Student: The starting design is a nanobody against ribonuclease HI from Rosistilla.

Target: MVAALPEYLLVCETRLDEEDRHHWRFSLETILGQSVVEASDHEPCDLNRLALLAVVRGLEALDGPSCVTMMCSNRYVIHGLRNGLSAWRETRFSWDHFGRMVTIPNADLWRRIDRALDIHQVSTCWLSAAFLSQGRNAARMPESRPAPLDRIRKWLAGQAVADTPTFAVA

Nanobody: QVQLVESGGGLVQPGGSLRLSCAASGFNLDDYFMNWYRQVPGQGLEWVTSIIFVRITFYADSVKGRFTVSRDNPKSTVSLQMNSLKPEDTGVYYCMALSSLNPGDRHWGQGTQVTVSS

Predicted structure:
Amino acid sequence: MVAALPEYLLVCETRLDEEDRHHWRFSLETILGQSVVEASDHEPCDLNRLALLAVVRGLEALDGPSCVTMMCSNRYVIHGLRNGLSAWRETRFSWDHFGRMVTIPNADLWRRIDRALDIHQVSTCWLSAAFLSQGRNAARMPESRPAPLDRIRKWLAGQAVADTPTFAVA
Amino acid sequence: QVQLVESGGGLVQPGGSLRLSCAASGFNLDDYFMNWYRQVPGQGLEWVTSIIFVRITFYADSVKGRFTVSRDNPKSTVSLQMNSLKPEDTGVYYCMALSSLNPGDRHWGQGTQVTVSS
Repeated sequence: MVAALPEYLLVCETRLDEEDRHHWRFSLETILGQSVVEASDHEPCDLNRLALLAVVRGLEALDGPSCVTMMCSNRYVIHGLRNGLSAWRETRFSWDHFGRMVTIPNADLWRRIDRALDIHQVSTCWLSAAFLSQGRNAARMPESRPAPLDRIRKWLAGQAVADTPTFAVA
Repeated sequence: QVQLVESGGGLVQPGGSLRLSCAASGFNLDDYFMNWYRQVPGQGLEWVTSIIFVRITFYADSVKGRFTVSRDNPKSTVSLQMNSLKPEDTGVYYCMALSSLNPGDRHWGQGTQVTVSS
């Protein structure tokens, strides 16, 4: 049977709580904007590892093979998925450092992502956090908030008209 | 040199259909949201529809169910199929490419006139 895989949007973010502790957050929703599952937690790690945790936990939350559009604003995650992963697979998530093989940073999480990519079809989208903030500091948004697609839709709709688009002919 | 060129506008009777096209040149659509806005007489620019990435679409309530947006990134084109057109849909339709990476990086087309009149 050649049925299409279920399609989801996975939005991965980080935020600060009231004590300036960093939380990872993922939101899974259908491409029509219906929330499926979301989760958030604090981890005492740097922002790159934190963003990667959001991706790992989001992909692992899927209950079967899926077609996933993953969105995040973290450059390290996007670069790793688009440019790094294939090379890391060949070197078993290590690199040569003066004749010795040393594991790459966050190799544990990259291996989990690689396993998820054997199951799911994942496309990456680099998304500025500005699209999700609605004029607030996205890092400090409350944990409970509208679904990511609804936030993006409102952003796009709210950009109507106020600007003076350039219609000049060269 | 970045350009967006809309085409496909025209005069049509109520209940008719038109297909607008937006051809992009001078940049790669891969990291852009593609959008349609319209200038309706007596009102400012109104958001009509957006397609983010390949298949995620948003529609204004006034056009939902009647309009369908699509994109073909290899051909650098975006299309807007407009069915069941109403006099209220009359206006100049603009294609707008908006960088997902930087909201300040946006490009507008010249517009194409759509007139729905009996």

How does it sit?

Tutor: Every structure and binding effect here comes from computation, not experiment. Numbering is sequential along each chain, without an antibody scheme.

The binder's F33, F58, L98 and P103 cover a hydrophobic, largely helical target surface including F131, I152, W155 and L156. CDR3 hydrogen-bonds to the target backbone around W126, CDR2 reaches the strands carrying E7 and C125, and the framework adds further contacts.

Student: The first candidate is F53E, in CDR2, where phenylalanine rests against target M71 and C125. What is the expected outcome?

Tutor: Likely comparable to the start, which remains the best design so far. Glutamate keeps the C125 contact and loses M71, so the ring seems dispensable.

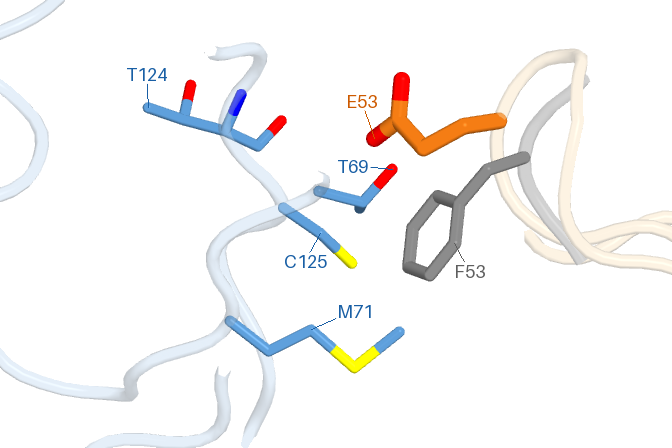
F53E is shown near target M71 and C125, with the old side chain gray, the new one orange and target residues blue. Here and below, any dashes link polar atoms that lie close in one sampled model; a bond that most other predictions lack is treated as absent in the text.

Student: Binder S100, in CDR3, hydrogen-bonds to the backbone of target W126 and S128. Would I regret ordering S100A?

Tutor: Not really; predicted binding is unchanged, so serine stays. Alanine loses the W126 bond but keeps the backbone pairing with S128, suggesting that the hydroxyl adds little.

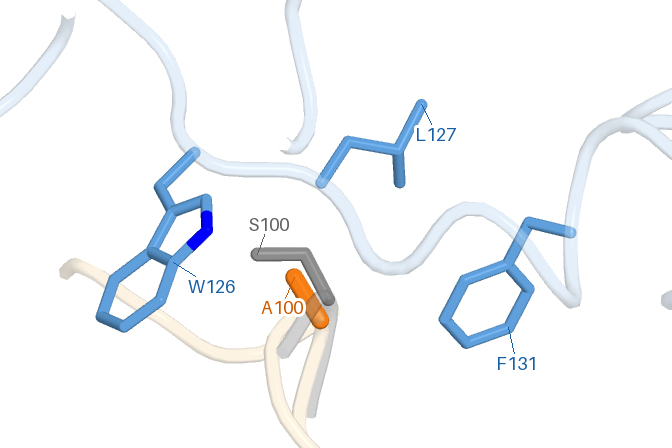
S100A is shown beside target W126, L127 and F131.

Student: Binder N35, in CDR1, only grazes target L156. Does N35Y reduce the hold?

Tutor: Yes, the predicted hold is greatly reduced, and the mutation is dropped. Tyrosine may be too bulky here, but no reliable pose emerges to support that guess.

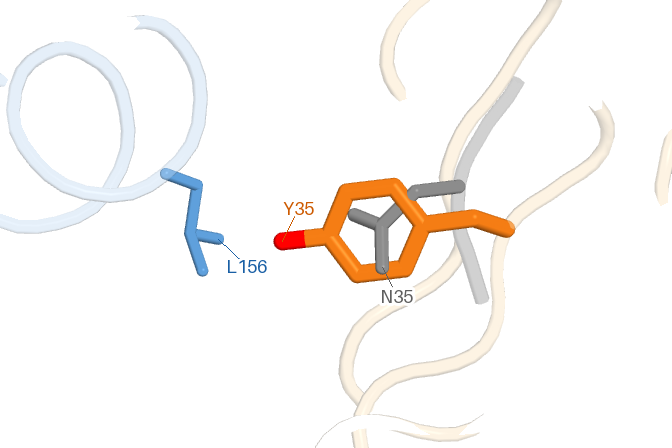
N35Y is shown next to target L156.

Student: Back to binder F53, against target M71 and C125. Which way does affinity move with F53L?

Tutor: Upward in the prediction, making this the best design so far. Leucine touches target T69 and C125. A smaller hydrophobic side chain may suit this strand surface better than either a ring or a charge.

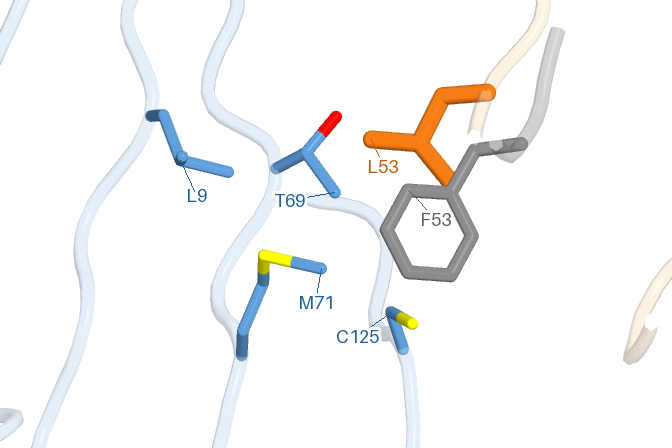
F53L is shown among target L9, T69, M71 and C125.

Student: Binder L98, in CDR3, nestles against target F131 and W155. Does L98G retain less affinity than the best design so far?

Tutor: Yes, far less is predicted, so leucine stays. Glycine makes no lasting target contact, and binder P103 also loses F131. Removing the side chain probably leaves a hollow beside the two rings.

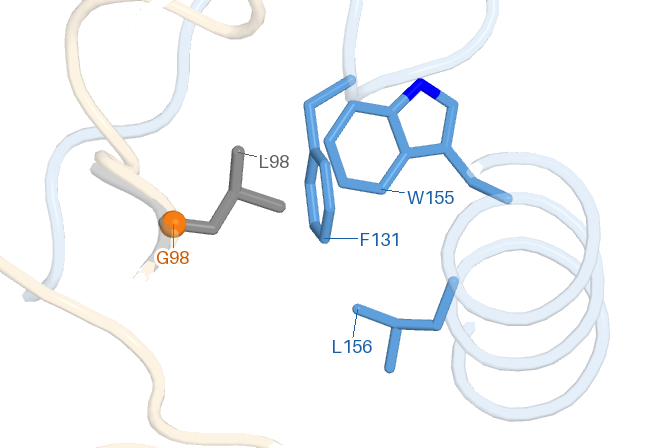
L98G is shown with target F131, W155 and L156.

Student: In CDR3, P103 touches target F131 and W155, while R106 hydrogen-bonds to target Q159 and forms a salt bridge with D163. I need something at least equal to the best design so far. Does P103R with R106K clear that bar?

Tutor: No, it is predicted to fall far short, and neither is kept. R103 still touches both rings and adds a hydrogen bond to the backbone of target A130, while K106 keeps the salt bridge without the Q159 bond. Losing proline's rigidity could be costly, but this pair cannot assign blame.

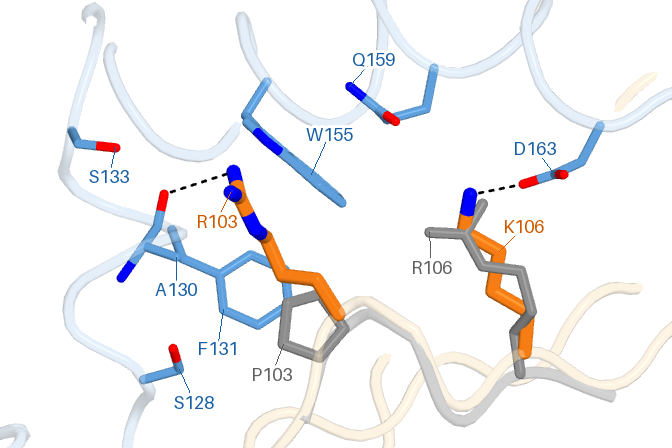
P103R and R106K are shown near target A130, F131, W155, Q159 and D163.

Student: What is the expected outcome of L98I, at the leucine lying against target F131 and W155?

Tutor: Likely improved, so L98I joins F53L in the best design so far. Isoleucine touches the same two rings. Its different branching may fit them more snugly, though the contacts alone don't explain the gain.

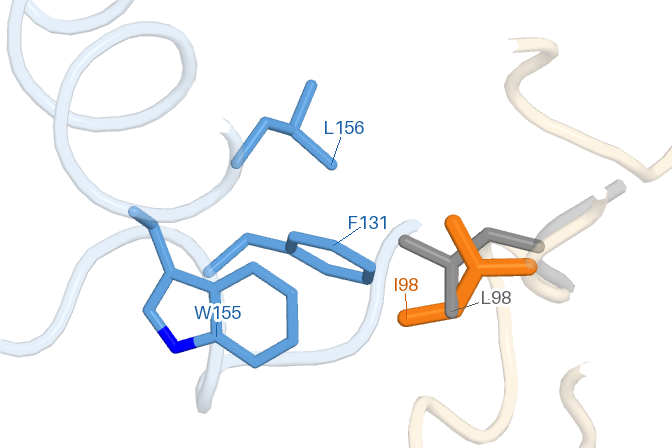
L98I is shown beside target F131, W155 and L156.

Student: F33, in CDR1, touches target L127, F131 and L156, and L101, in CDR3, leans on target W126. Would I regret ordering F33I with L101I?

Tutor: Not really; computed binding is about the same, and neither is adopted. I33 keeps target F131 and L156 but loses L127, and I101 stays on W126. Both remain hydrophobic, which may be enough.

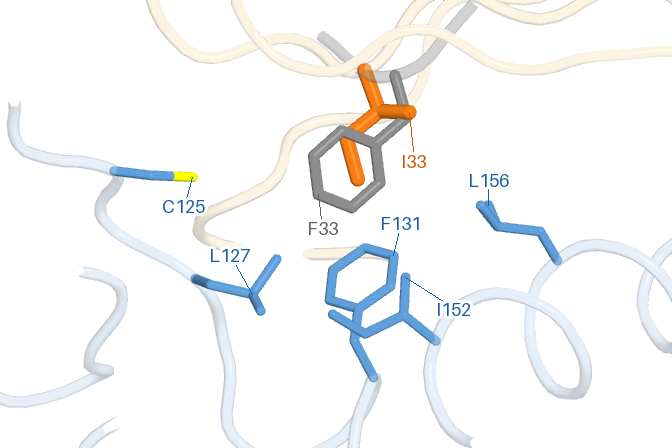
F33I is shown among target L127, F131 and L156.

Student: Does L101I alone, at that contact with target W126, loosen the hold?

Tutor: No, the modelled hold is unaffected, and leucine stays. Isoleucine still meets W126, so the two seem interchangeable here. That suggests F33I is roughly neutral too.

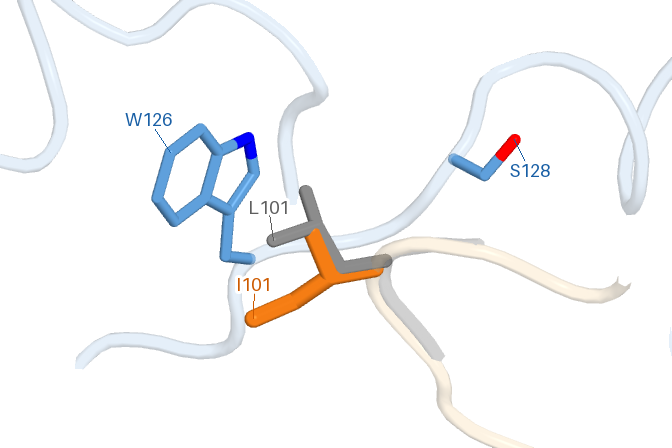
L101I is shown beside target W126 and S128.

Student: R55, in CDR2, touches target I31 and forms a salt bridge with E7. Binder S100 bonds to the target backbone at W126 and S128. Where does affinity go with R55E plus S100E?

Tutor: Steeply downward in the prediction, so both are discarded. The pose is too uncertain for reading contacts. Binder E55 might repel target E7, and binder E100 might crowd the target backbone, but their effects are not separated.

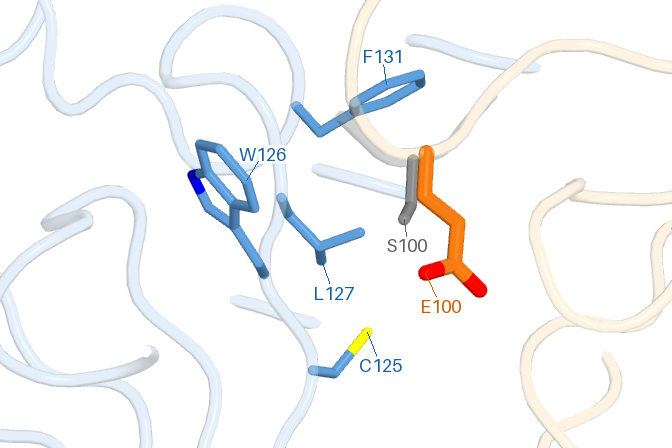
S100E is shown near target C125, W126, L127 and F131.

Student: Binder I98 sits against target F131 and W155. Does I98Y retain less affinity?

Tutor: Yes, much less is expected, and isoleucine stays. Tyrosine touches target F131, L156 and Q159 and hydrogen-bonds to W155, so more contacts need not help. Since glycine also fares badly, the site seems to prefer a medium-sized aliphatic side chain.

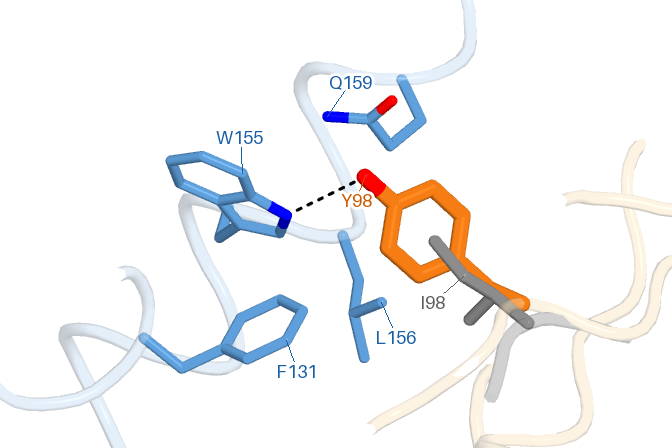
I98Y is shown with target F131, W155, L156 and Q159.

Student: Binder F33 meets target L127, F131 and L156, and binder S100 bonds to target W126 and S128. Does F33Y with S100T at least match the best design so far?

Tutor: No, its computed binding falls far short, and both are left behind. Y33 touches target C125, L127 and W155 and bonds to the W126 backbone. T100 bonds to target R82 and pairs backbones with W126. Binder positions 33 and 98 both lose target F131, so the new hydrogen bonds may come at the expense of hydrophobic packing. Either mutation could be responsible.

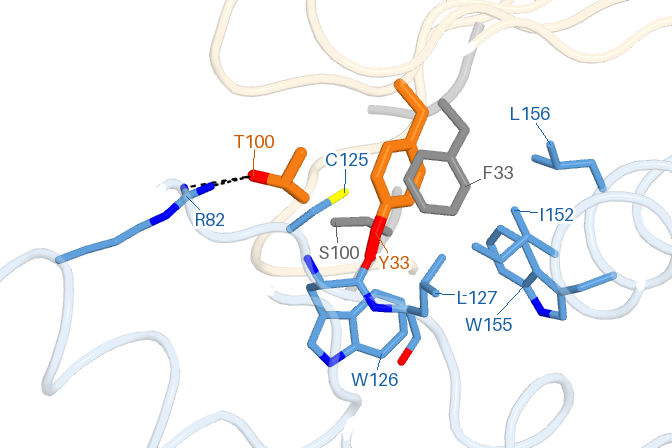
F33Y and S100T are shown near target R82, C125, W126, L127 and W155.

Student: F58, in CDR2, lies across target L149, I152, R153 and L156. What should I expect from F58L?

Tutor: Likely comparable binding, so phenylalanine stays. Leucine keeps only R153. Meanwhile, binder W47 picks up target L156 and binder D61 forms a salt bridge with R153, which may compensate.

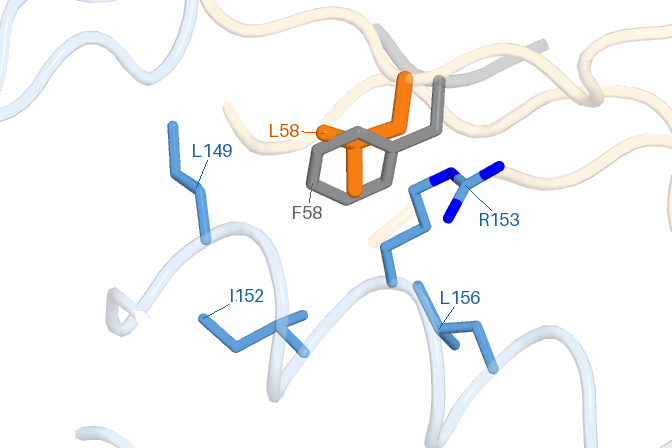
F58L is shown against target L149, I152, R153 and L156.

Student: Would I regret combining F58L and L101I, changing the residues on that target helix and on target W126 together?

Tutor: Not really; predicted binding is again level, and the best design so far stands. L58 touches target R153 and I101 touches target W126, as each does alone, with no sign that they reinforce each other.

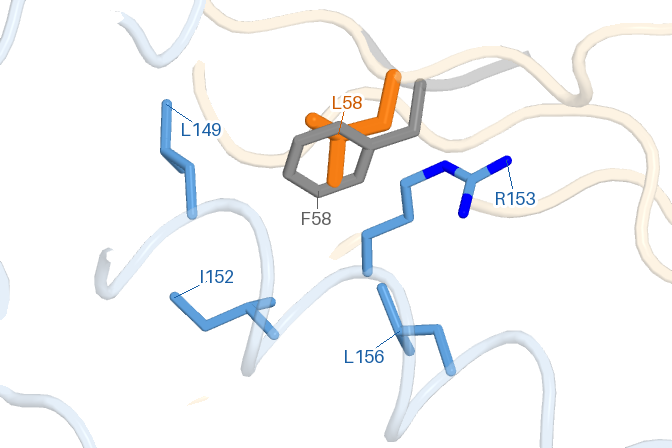
F58L is shown in this candidate with target L149, I152, R153 and L156.

Student: Does F58N, replacing the same ring on target L149, I152, R153 and L156, weaken the hold?

Tutor: Yes, the predicted hold is far weaker, and it is set aside. Asparagine touches only R153, just as leucine does, so those contacts don't explain the difference. A polar amide may be costly beside a hydrophobic patch that accepts leucine or phenylalanine.

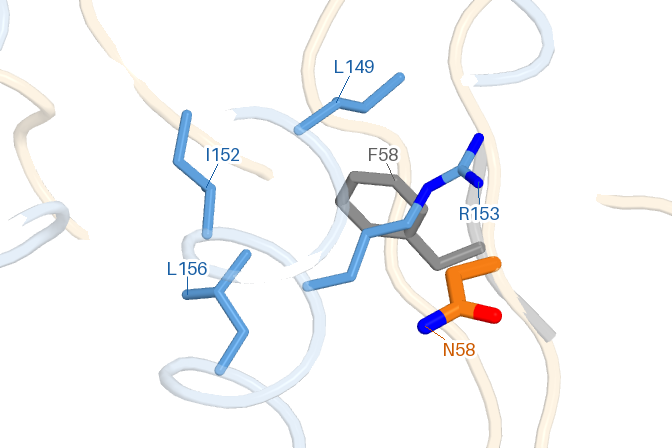
F58N is shown against target L149, I152, R153 and L156.

Student: Binder R106 hydrogen-bonds to target Q159 and pairs with the charge of D163. Which way does affinity move with R106K alone?

Tutor: Predicted affinity stays put, and arginine remains. Lysine preserves both interactions, so either positive side chain seems to serve. This points to P103R as the likely cause of the earlier pair's loss, although that candidate lacks L98I.

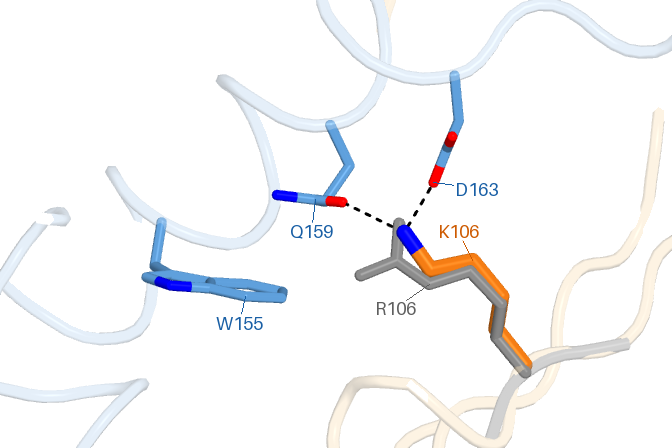
R106K is shown near target W155, Q159 and D163.

Student: I56, in CDR2, touches target L9, I31 and L149, and binder L101 rests on target W126. Does I56V with L101S retain less affinity than the best design so far?

Tutor: No, it is predicted to have more, and both are carried forward. V56 keeps the same partners, while S101 still touches W126 and adds a backbone-to-backbone hydrogen bond with it. Serine may let the loop settle against the target strand, but neither mutation appears alone, so the credit belongs to the pair.

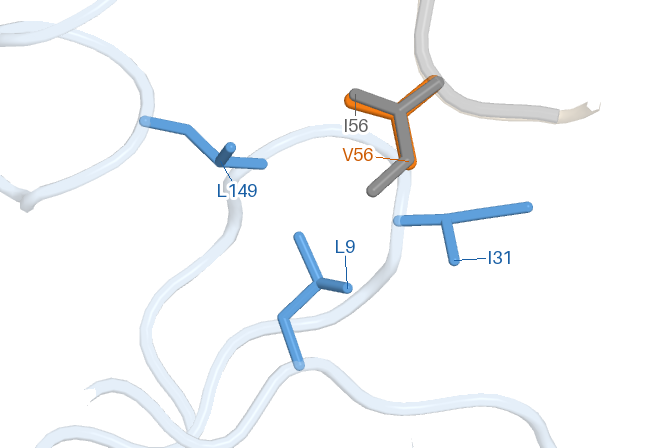
I56V is shown among target L9, I31 and L149.

Student: Which design is best overall?

Tutor: The one carrying F53L, I56V, L98I and L101S. Its predicted binding is far better than the start's, and its interface is modelled with confidence.

Final sequence: QVQLVESGGGLVQPGGSLRLSCAASGFNLDDYFMNWYRQVPGQGLEWVTSIILVRVTFYADSVKGRFTVSRDNPKSTVSLQMNSLKPEDTGVYYCMAISSSNPGDRHWGQGTQVTVSS

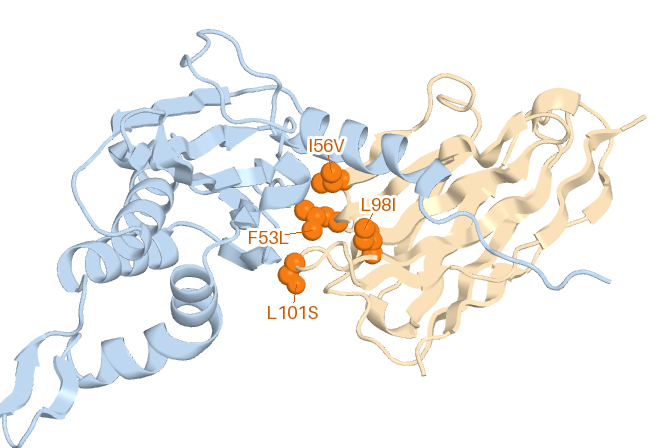
The whole final complex is shown with the target pale blue, the binder pale orange and the side chains that differ from the start as orange spheres.

Student: What does this target want from a binder?

Tutor: The predictions favor well-fitted hydrophobic side chains on its helical surface. Binder position 98 does best with isoleucine against target F131 and W155, with binder P103 alongside. Binder position 58 takes phenylalanine or leucine, and 33 takes phenylalanine or apparently isoleucine.

Along the target's strands, they favor leucine at binder position 53, valine at 56 together with serine at 101, and backbone pairing between CDR3 and target W126 and S128. The best design also keeps binder R55 opposite target E7, and a positive charge at binder position 106 opposite target D163.

They disfavor glycine or tyrosine at binder position 98, asparagine at 58, tyrosine at 35 and probably arginine at 103, as well as the pairs R55E with S100E and F33Y with S100T. Extra side-chain hydrogen bonds appear to be a poor trade for the hydrophobic fit around target F131 and W155.